# Side-chain replacements in a minibinder against NudL

An arginine on a helix of NudL, a Nudix hydrolase from Actinomycetota, is the most distinctive residue of the site, offering a positive charge beside a patch of leucines, valines and isoleucine. A 70-residue minibinder lies across this surface with its first helix. All structures and changes in binding described here are computational predictions rather than experimental observations.

Target sequence (possibly one domain of the protein): MLVPLYVQDGRLHAVFTKRGEDLRRHPGEISFPGGRQDDDESDLRLTALREAEEEIGLPREAVQLVGALQPTPTIATNYAVYPFVGLIDPGRQWTLSAREVAAVLELSLHDLRAGYQRKRLLRRGVPFRTDVYIVGDHLIWGATARMLSDLLERIHPLLDDEGAG

Starting binder: RRRRRRRRIELLAFLLLKYEEAKRRYKNPRDRRRVVERLIKFVRDEVDPGSDLYREAAEMLRRMMEDVNQ

Predicted complex (target, then binder):
Amino acid sequence: MLVPLYVQDGRLHAVFTKRGEDLRRHPGEISFPGGRQDDDESDLRLTALREAEEEIGLPREAVQLVGALQPTPTIATNYAVYPFVGLIDPGRQWTLSAREVAAVLELSLHDLRAGYQRKRLLRRGVPFRTDVYIVGDHLIWGATARMLSDLLERIHPLLDDEGAG
Amino acid sequence: RRRRRRRRIELLAFLLLKYEEAKRRYKNPRDRRRVVERLIKFVRDEVDPGSDLYREAAEMLRRMMEDVNQ
């Protein structure tokens, strides 16, 4: 999984995908690009770059990998998601996969941090409390919210000073 | 200018993210120190030593070196 970051107007932004509503699994869910990795035997960084390129048209050579976030376990499988952080240039146009990605979301980390809540959600009628991020009409939760929390904790010194100019 | 501010944020984000990844990837303080030393060299090679950016980067790297040496 790739976590693309860029700087625009003095603020860090992250790139997310929103899944199509007609997919069988996780319809409409917001995640980082390249989240299709199921194989744990290969170089996961190269796989994350390849899958992001396939999903949103981000060329591998346009990404400067700078680190990894904590592996995030999934309840549905015995696998962890391995998020890799990459720096890119702002202002890219995206080429979307019609089967998997309905939209690309470009959200500032400042707005995401301000949108943090602990919230009660319903999943098939069952209530549960979880950490979420809300920006406008976009709800980020689950594994994506956990990875985002890890990112925000690591870089919070830059976010505290973004408005100082 | 705005171009200078963009470069500042990109460099400082790069340094922070590289160090945080090193702390989680390497258990041995010697290996963590090697990463910080490479970042120091990178800043010396790429940033004008008389600039405000150099001063900020150097201060961040100094704190990283202190953290590694604990």

That arginine is the target's Arg154, and the binder's Glu20 and Arg24 both rest against it. The nonpolar patch includes the target's Val7, Leu12, Val66, Leu87, Ile155 and Leu158. Each mutant is made from the running best, initially the starting binder, and compared with it. Replacements always refer to the binder.

## The contact face of the first helix

The mutant I9V+L17F+E21Y underperforms in silico. In the starting binder, Ile9 contacts the target's Val7, Gly10 and Leu12, Leu17 lies against its Val66 and Ile155, and Glu21 against its Gly67 and Ala68. The mutant cannot be placed reliably on the target. Two new rings may crowd the interface, but their effect cannot be separated from the shortening at position 9.

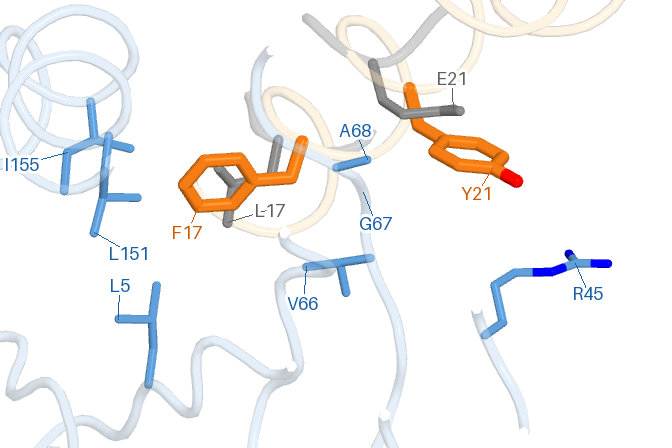
L17F and E21Y near Val66, Gly67, Ala68 and Ile155, with old side chains in gray, new ones in orange and target residues in blue. Here and below, any dashes link polar atoms that lie close in one sampled model; the discussion ignores those that don't recur across predictions.

L17V alone makes little difference in silico and is not kept. Valine preserves the aliphatic character that suits the target's Val66 and Ile155, with a shorter reach. Its placement is uncertain, however, so the result is weak evidence that the same contacts survive.

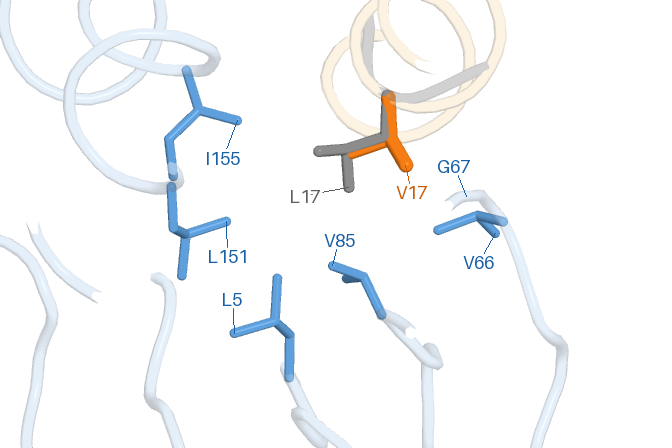
L17V laid onto the earlier pose, near the target's Val66, Val85 and Ile155.

I9E+E10R+R24N is computed to be unfavorable. On paper it removes two repulsions, between binder Glu10 and target Asp89 and between binder Arg24 and target Arg154. It also puts a charge where Ile9 meets nonpolar residues and replaces the side chain that hydrogen-bonds to the target's Gln70. No dependable binding mode emerges to show which change matters.

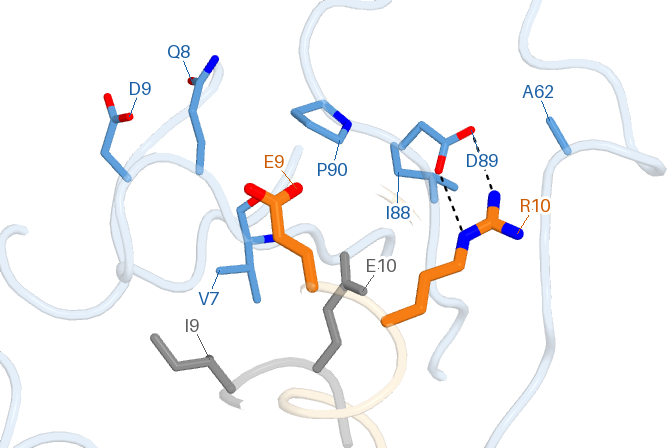
I9E and E10R near the target's Val7, Asp89 and Pro90.

E20L also underperforms in silico, and its position on the target is unresolved. The original glutamate rests against the target's Arg154. Leucine could cover the arginine's hydrocarbon stem but offers nothing to its charged tip, which suggests that a polar group is useful here.

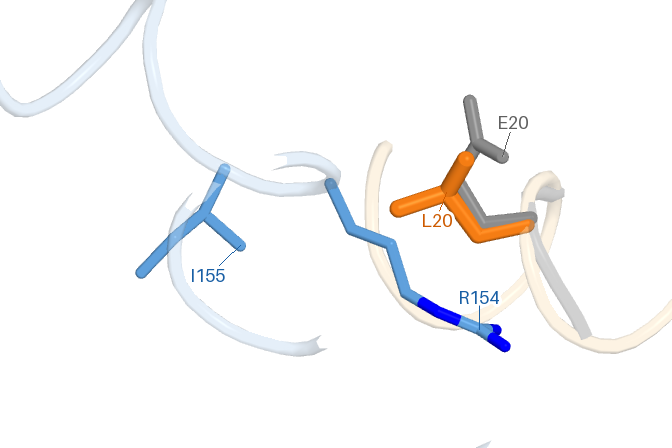
E20L laid onto the earlier pose, beside the target's Arg154 and Ile155.

The charge reversal K18E is computed to be unfavorable. Lys18 lies against the target's Val66, and the glutamate mutant has no well-defined pose. A carboxylate may be a poor neighbor for this valine and the strand's carbonyl oxygens, to which it cannot donate a hydrogen bond.

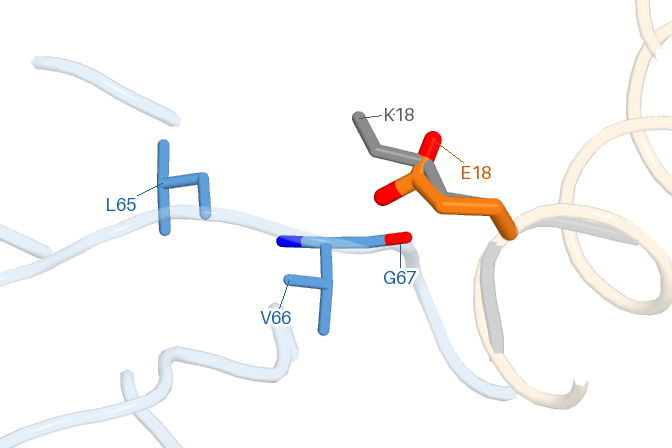
K18E laid onto the earlier pose, beside the target's Leu65, Val66 and Gly67.

With L17W, the binder underperforms in silico and cannot be positioned with confidence. Tryptophan is far larger than the leucine that fits between the target's Val66 and Ile155. Since valine is tolerated and phenylalanine belongs to an unfavorable mutant, limited room is a plausible explanation.

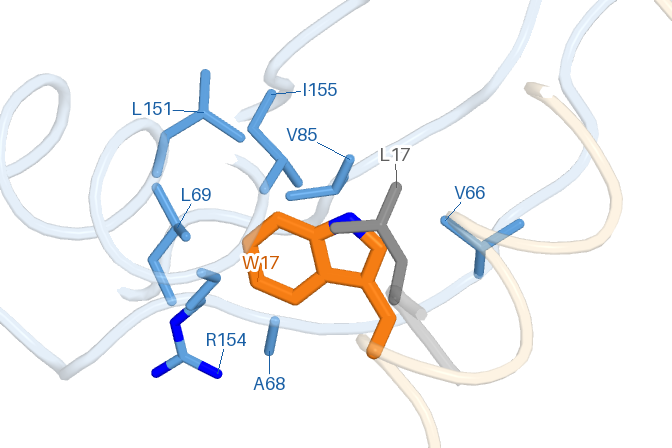
L17W among the target's Val66, Val85, Leu151 and Ile155.

R5Y+R6F+A13H is computed to be unfavorable. Beforehand, Arg5 grazes the target's Gly10 and Gly165, Arg6 contacts its Val7 and Pro90, and Ala13 just reaches its Leu12 and Leu158. The mutant removes two positive charges and presents a polar ring to those leucines. Either could be costly, but no trustworthy pose is available to distinguish them.

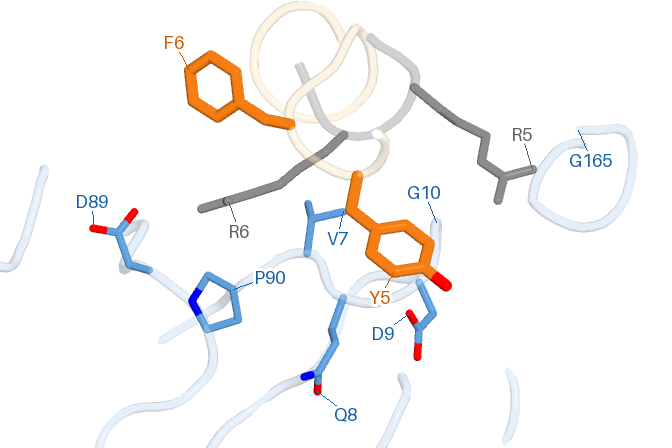
R5Y and R6F laid onto the earlier pose, near the target's Val7, Gly10, Pro90 and Gly165.

A13V outperforms the starting binder in silico and becomes the running best. The valine makes only light contact with the target's Val66 and Leu158, but the binder shifts. Arg6 now hydrogen-bonds to the backbone of target Leu87, and Glu10 leaves target Val7 to hydrogen-bond to Gln64. Ile9 loses the target's Gly10 and Leu12. The benefit may therefore come from reseating the helix as much as from the added nonpolar bulk.

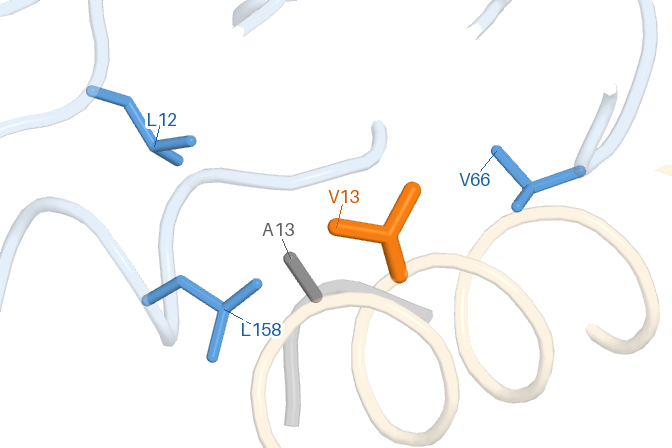
A13V near the target's Leu12, Val66 and Leu158.

## The Val66 strand and the Arg154 helix

K18Q is computed to be roughly neutral and is not retained here. Lys18 has no persistent partner in the running best, whereas glutamine hydrogen-bonds to the backbone of the target's Val66. The binder moves again, gaining contacts with the target's Val7, Gly10 and Leu12 but losing the hydrogen bonds made by Arg6 and Glu10. These gains and losses may cancel.

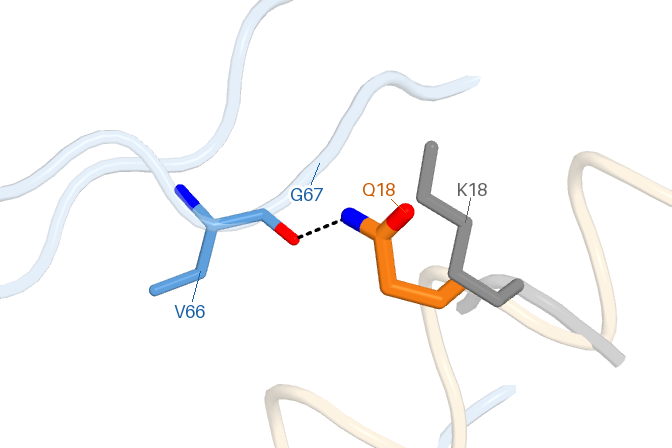
K18Q beside the target's Val66 and Gly67.

E20L+R24L underperforms by a wide margin in silico, leaving no credible pose. In the running best, Glu20 contacts the target's Arg154, while Arg24 forms salt bridges with its Asp150 and Glu153 despite the nearby like charge of Arg154. Leucines can form none of these bridges, and this charged surface appears poorly suited to a purely nonpolar partner.

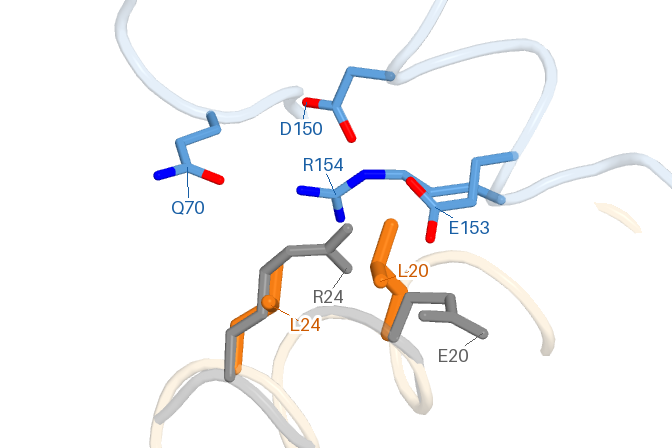
E20L and R24L laid onto the earlier pose, near the target's Gln70, Asp150, Glu153 and Arg154.

For F14Y+E20Y, the computed result is essentially unchanged, and the running best stands. Tyr14 brushes the target's Val66 as phenylalanine does, and Tyr20 takes over the contact with its Arg154. Binder Arg24 gives up its salt bridges and settles against target Gln70. Unlike leucine, tyrosine combines a flat face for the arginine with a polar hydroxyl, which may explain why it is tolerated at position 20.

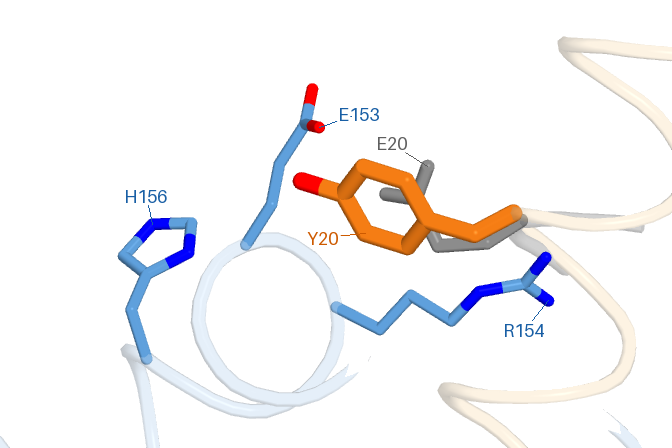
E20Y near the target's Glu153, Arg154 and His156.

I9L+L16R+E20Y is computed to be favorable, and all three replacements are carried forward. Leu9 keeps the contact with target Val7. Leu16 previously lies against the target's Ile155, Pro157 and Leu158; arginine retains Pro157 and Leu158 and adds a hydrogen bond to the backbone of Arg154. Tyr20 rests on that same arginine and hydrogen-bonds to target Asp150.

The pose shifts as well. The binder's Arg6 and Glu10 lose their hydrogen bonds, but Arg6 reaches target Val7, Arg8 pairs with target Asp161, and Val13 meets target Leu12. The gain cannot be assigned to any single replacement.

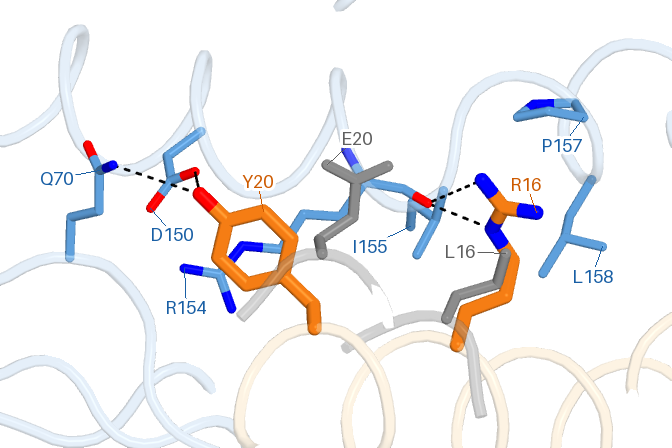
L16R and E20Y near the target's Asp150, Arg154, Pro157 and Leu158.

## The Leu158 patch and the binder's N-terminal end

R16Y strongly underperforms the new running best in silico, and its binding mode is undetermined. Arginine can lay its flexible stem across the target's Pro157 and Leu158 while its tip reaches the backbone of Arg154. A rigid tyrosine ring probably cannot do both, and this single replacement points to position 16 as an important one.

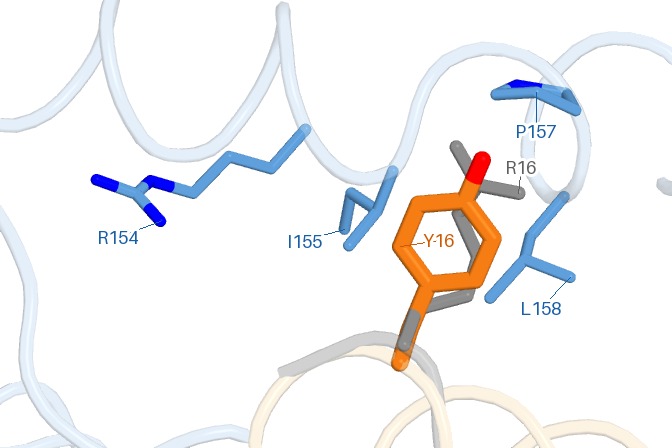
R16Y near the target's Arg154, Ile155, Pro157 and Leu158.

E10R+L17A is computed to be unfavorable. In the running best, Glu10 contacts target Leu87, and Leu17 sits among the target's Val66, Val85, Arg154 and Ile155. The mutant adopts a different pose, in which Ala17 merely skims target Val7 and Arg10 takes up the contacts previously made by Arg16. Removing most of the leucine side chain may release the helix from its seat, although E10R could also drive the move.

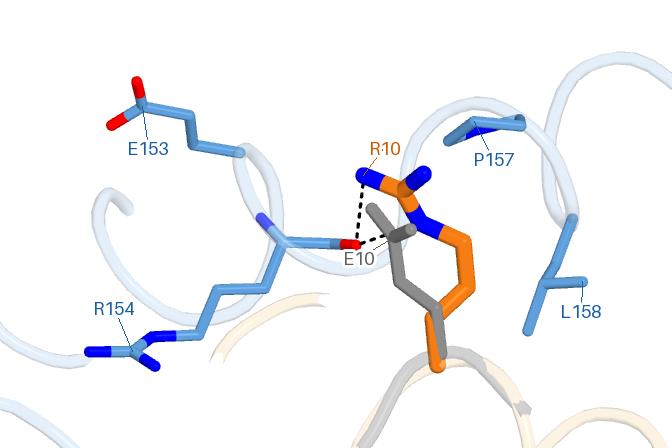
E10R near the target's Arg154, Pro157 and Leu158, with the old binder laid onto the new pose.

L9P+E10D underperforms severely in silico and yields no reliable placement. Leu9 and Glu10 normally contact the target's Val7 and Leu87, respectively. Proline lacks the backbone NH needed within a helix, and aspartate is shorter and less helix-friendly than glutamate. Distortion of the binding helix is a likely cause.

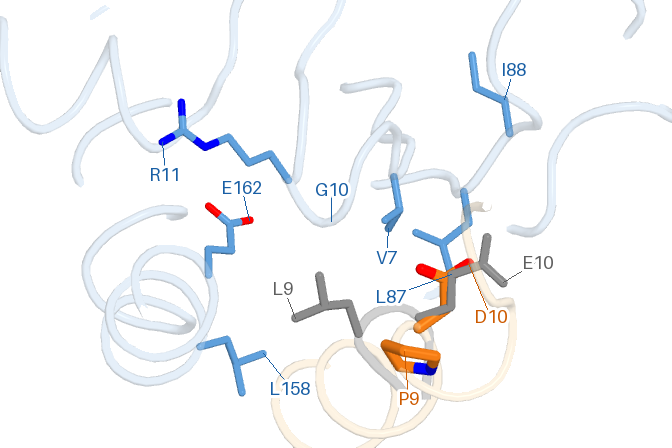
L9P and E10D laid onto the earlier pose, near the target's Val7, Gly10 and Leu87.

The computed effect of R2A+V13I+R16M is strongly unfavorable, and the new contacts are uncertain. Alanine cannot keep the salt bridge between Arg2 and target Asp9, and methionine cannot reproduce the hydrogen bond from Arg16 to the target backbone. Isoleucine also adds bulk where Val13 already meets the target's Leu12 and Leu158. The result agrees with a role for Arg16 without isolating it.

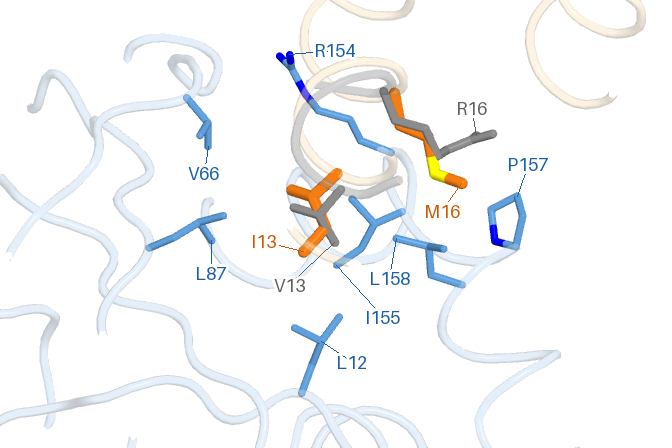
V13I and R16M near the target's Leu12, Arg154, Pro157 and Leu158.

## The Gln70 loop and the neighboring strand

F14Y+R24D outperforms the running best by a large margin in silico, and both replacements are kept. Tyr14 contacts the target's Val66 much as Phe14 does. Arg24 lies against target Gln70 and close to the like charge of Arg154, whereas aspartate hydrogen-bonds to Gln70 and forms a salt bridge with Arg154. Turning repulsion into attraction is the likeliest source of the gain, although neither replacement is tested alone.

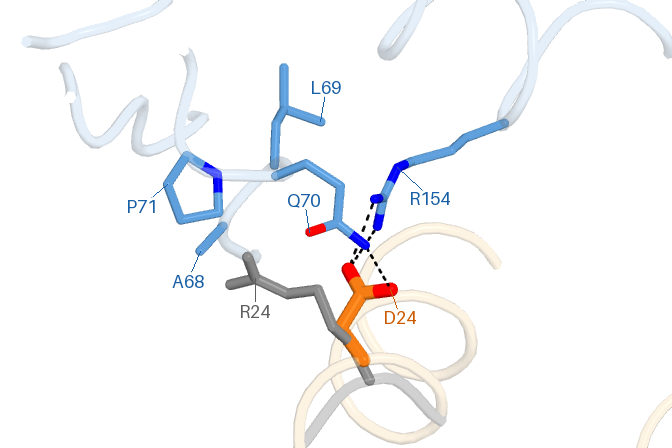
R24D near the target's Ala68, Gln70 and Arg154.

On this background, K18Q is computed to be favorable and joins the running best. Lysine only leans on the target's Val66, while the glutamine amide hydrogen-bonds to its backbone, and binder Glu21 gains contact with target Ala68. The same hydrogen bond brings no net benefit in the earlier K18Q mutant. Here it forms without a shift or the loss of other hydrogen bonds, which may account for the difference.

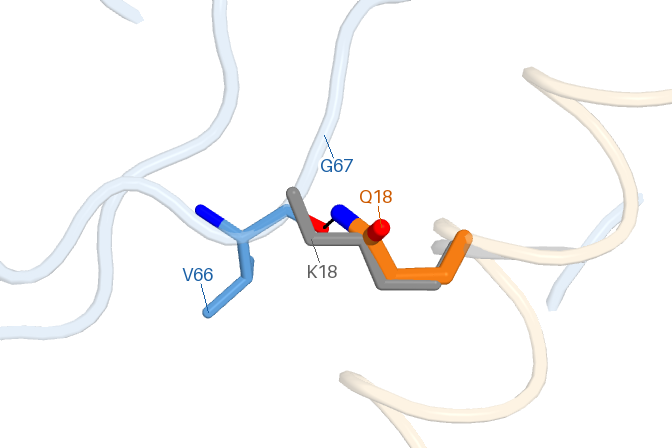
K18Q next to the target's Val66 and Gly67.

Y19F leaves performance in silico about level and is not adopted. Neither ring makes lasting contact with the target, so the hydroxyl has no evident interface role. The salt bridge between binder Arg2 and target Asp9 disappears, a distant change that the local contacts do not explain.

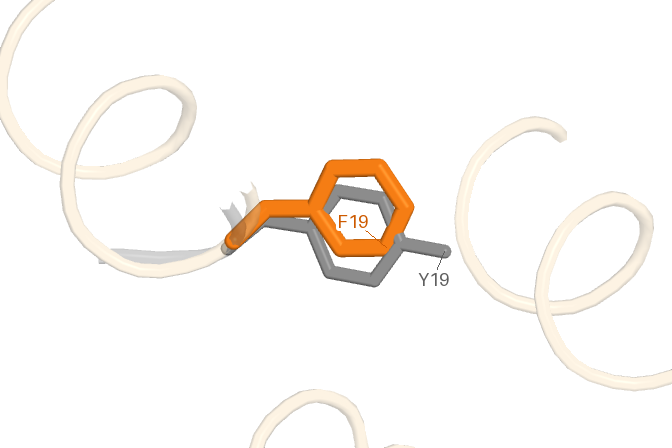
Y19F, with no target residue close enough to be drawn.

## The complete interface

The best design overall carries I9L+A13V+F14Y+L16R+K18Q+E20Y+R24D. It far outperforms the starting binder in silico, and its interface is predicted with confidence.

Final binder: RRRRRRRRLELLVYLRLQYYEAKDRYKNPRDRRRVVERLIKFVRDEVDPGSDLYREAAEMLRRMMEDVNQ

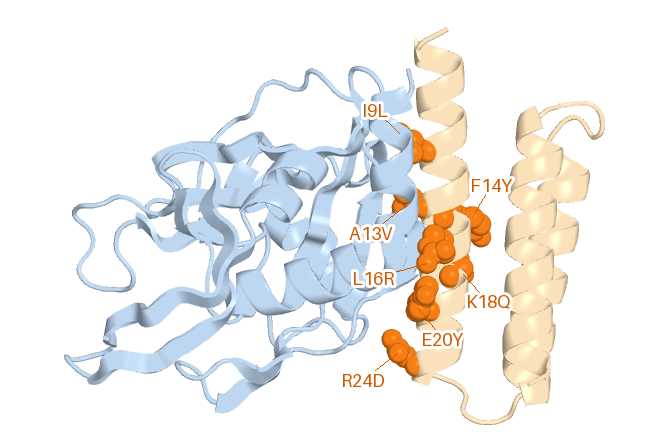
The final complex, with the target in pale blue, the binder in pale orange and the side chains that differ from the start as orange spheres.

The predictions favor a helix with an aliphatic center. The binder's Leu9, Leu12, Val13 and Leu17 cover the target's Val7, Leu12, Val66, Val85, Ile155 and Leu158, with Tyr14 alongside Val66. Moderate size appears to suit this patch: valine is preferred to alanine at position 13, and leucine to tryptophan at position 17.

Around the target's Arg154, the models favor side chains with a polar group. Binder Arg16 reaches its backbone while covering Pro157 and Leu158, Tyr20 lies against it, and Asp24 pairs with its charge while hydrogen-bonding to Gln70. Along the strand, binder Gln18 and Glu21 hydrogen-bond to the backbones of target Val66 and Ala68, although the benefit of glutamine depends on the rest of the design. At the binder's N-terminal end, Arg2, Arg6 and Arg8 pair with the target's Asp9, Asp89 and Asp161, respectively.

Single replacements argue against tyrosine at position 16, tryptophan at 17, glutamate at 18 and leucine at 20. With less certainty, because the evidence comes from combined replacements, the predictions also disfavor proline or glutamate at position 9, alanine at 17, and either a nonpolar residue at 24 or a positive charge there facing the target's Arg154.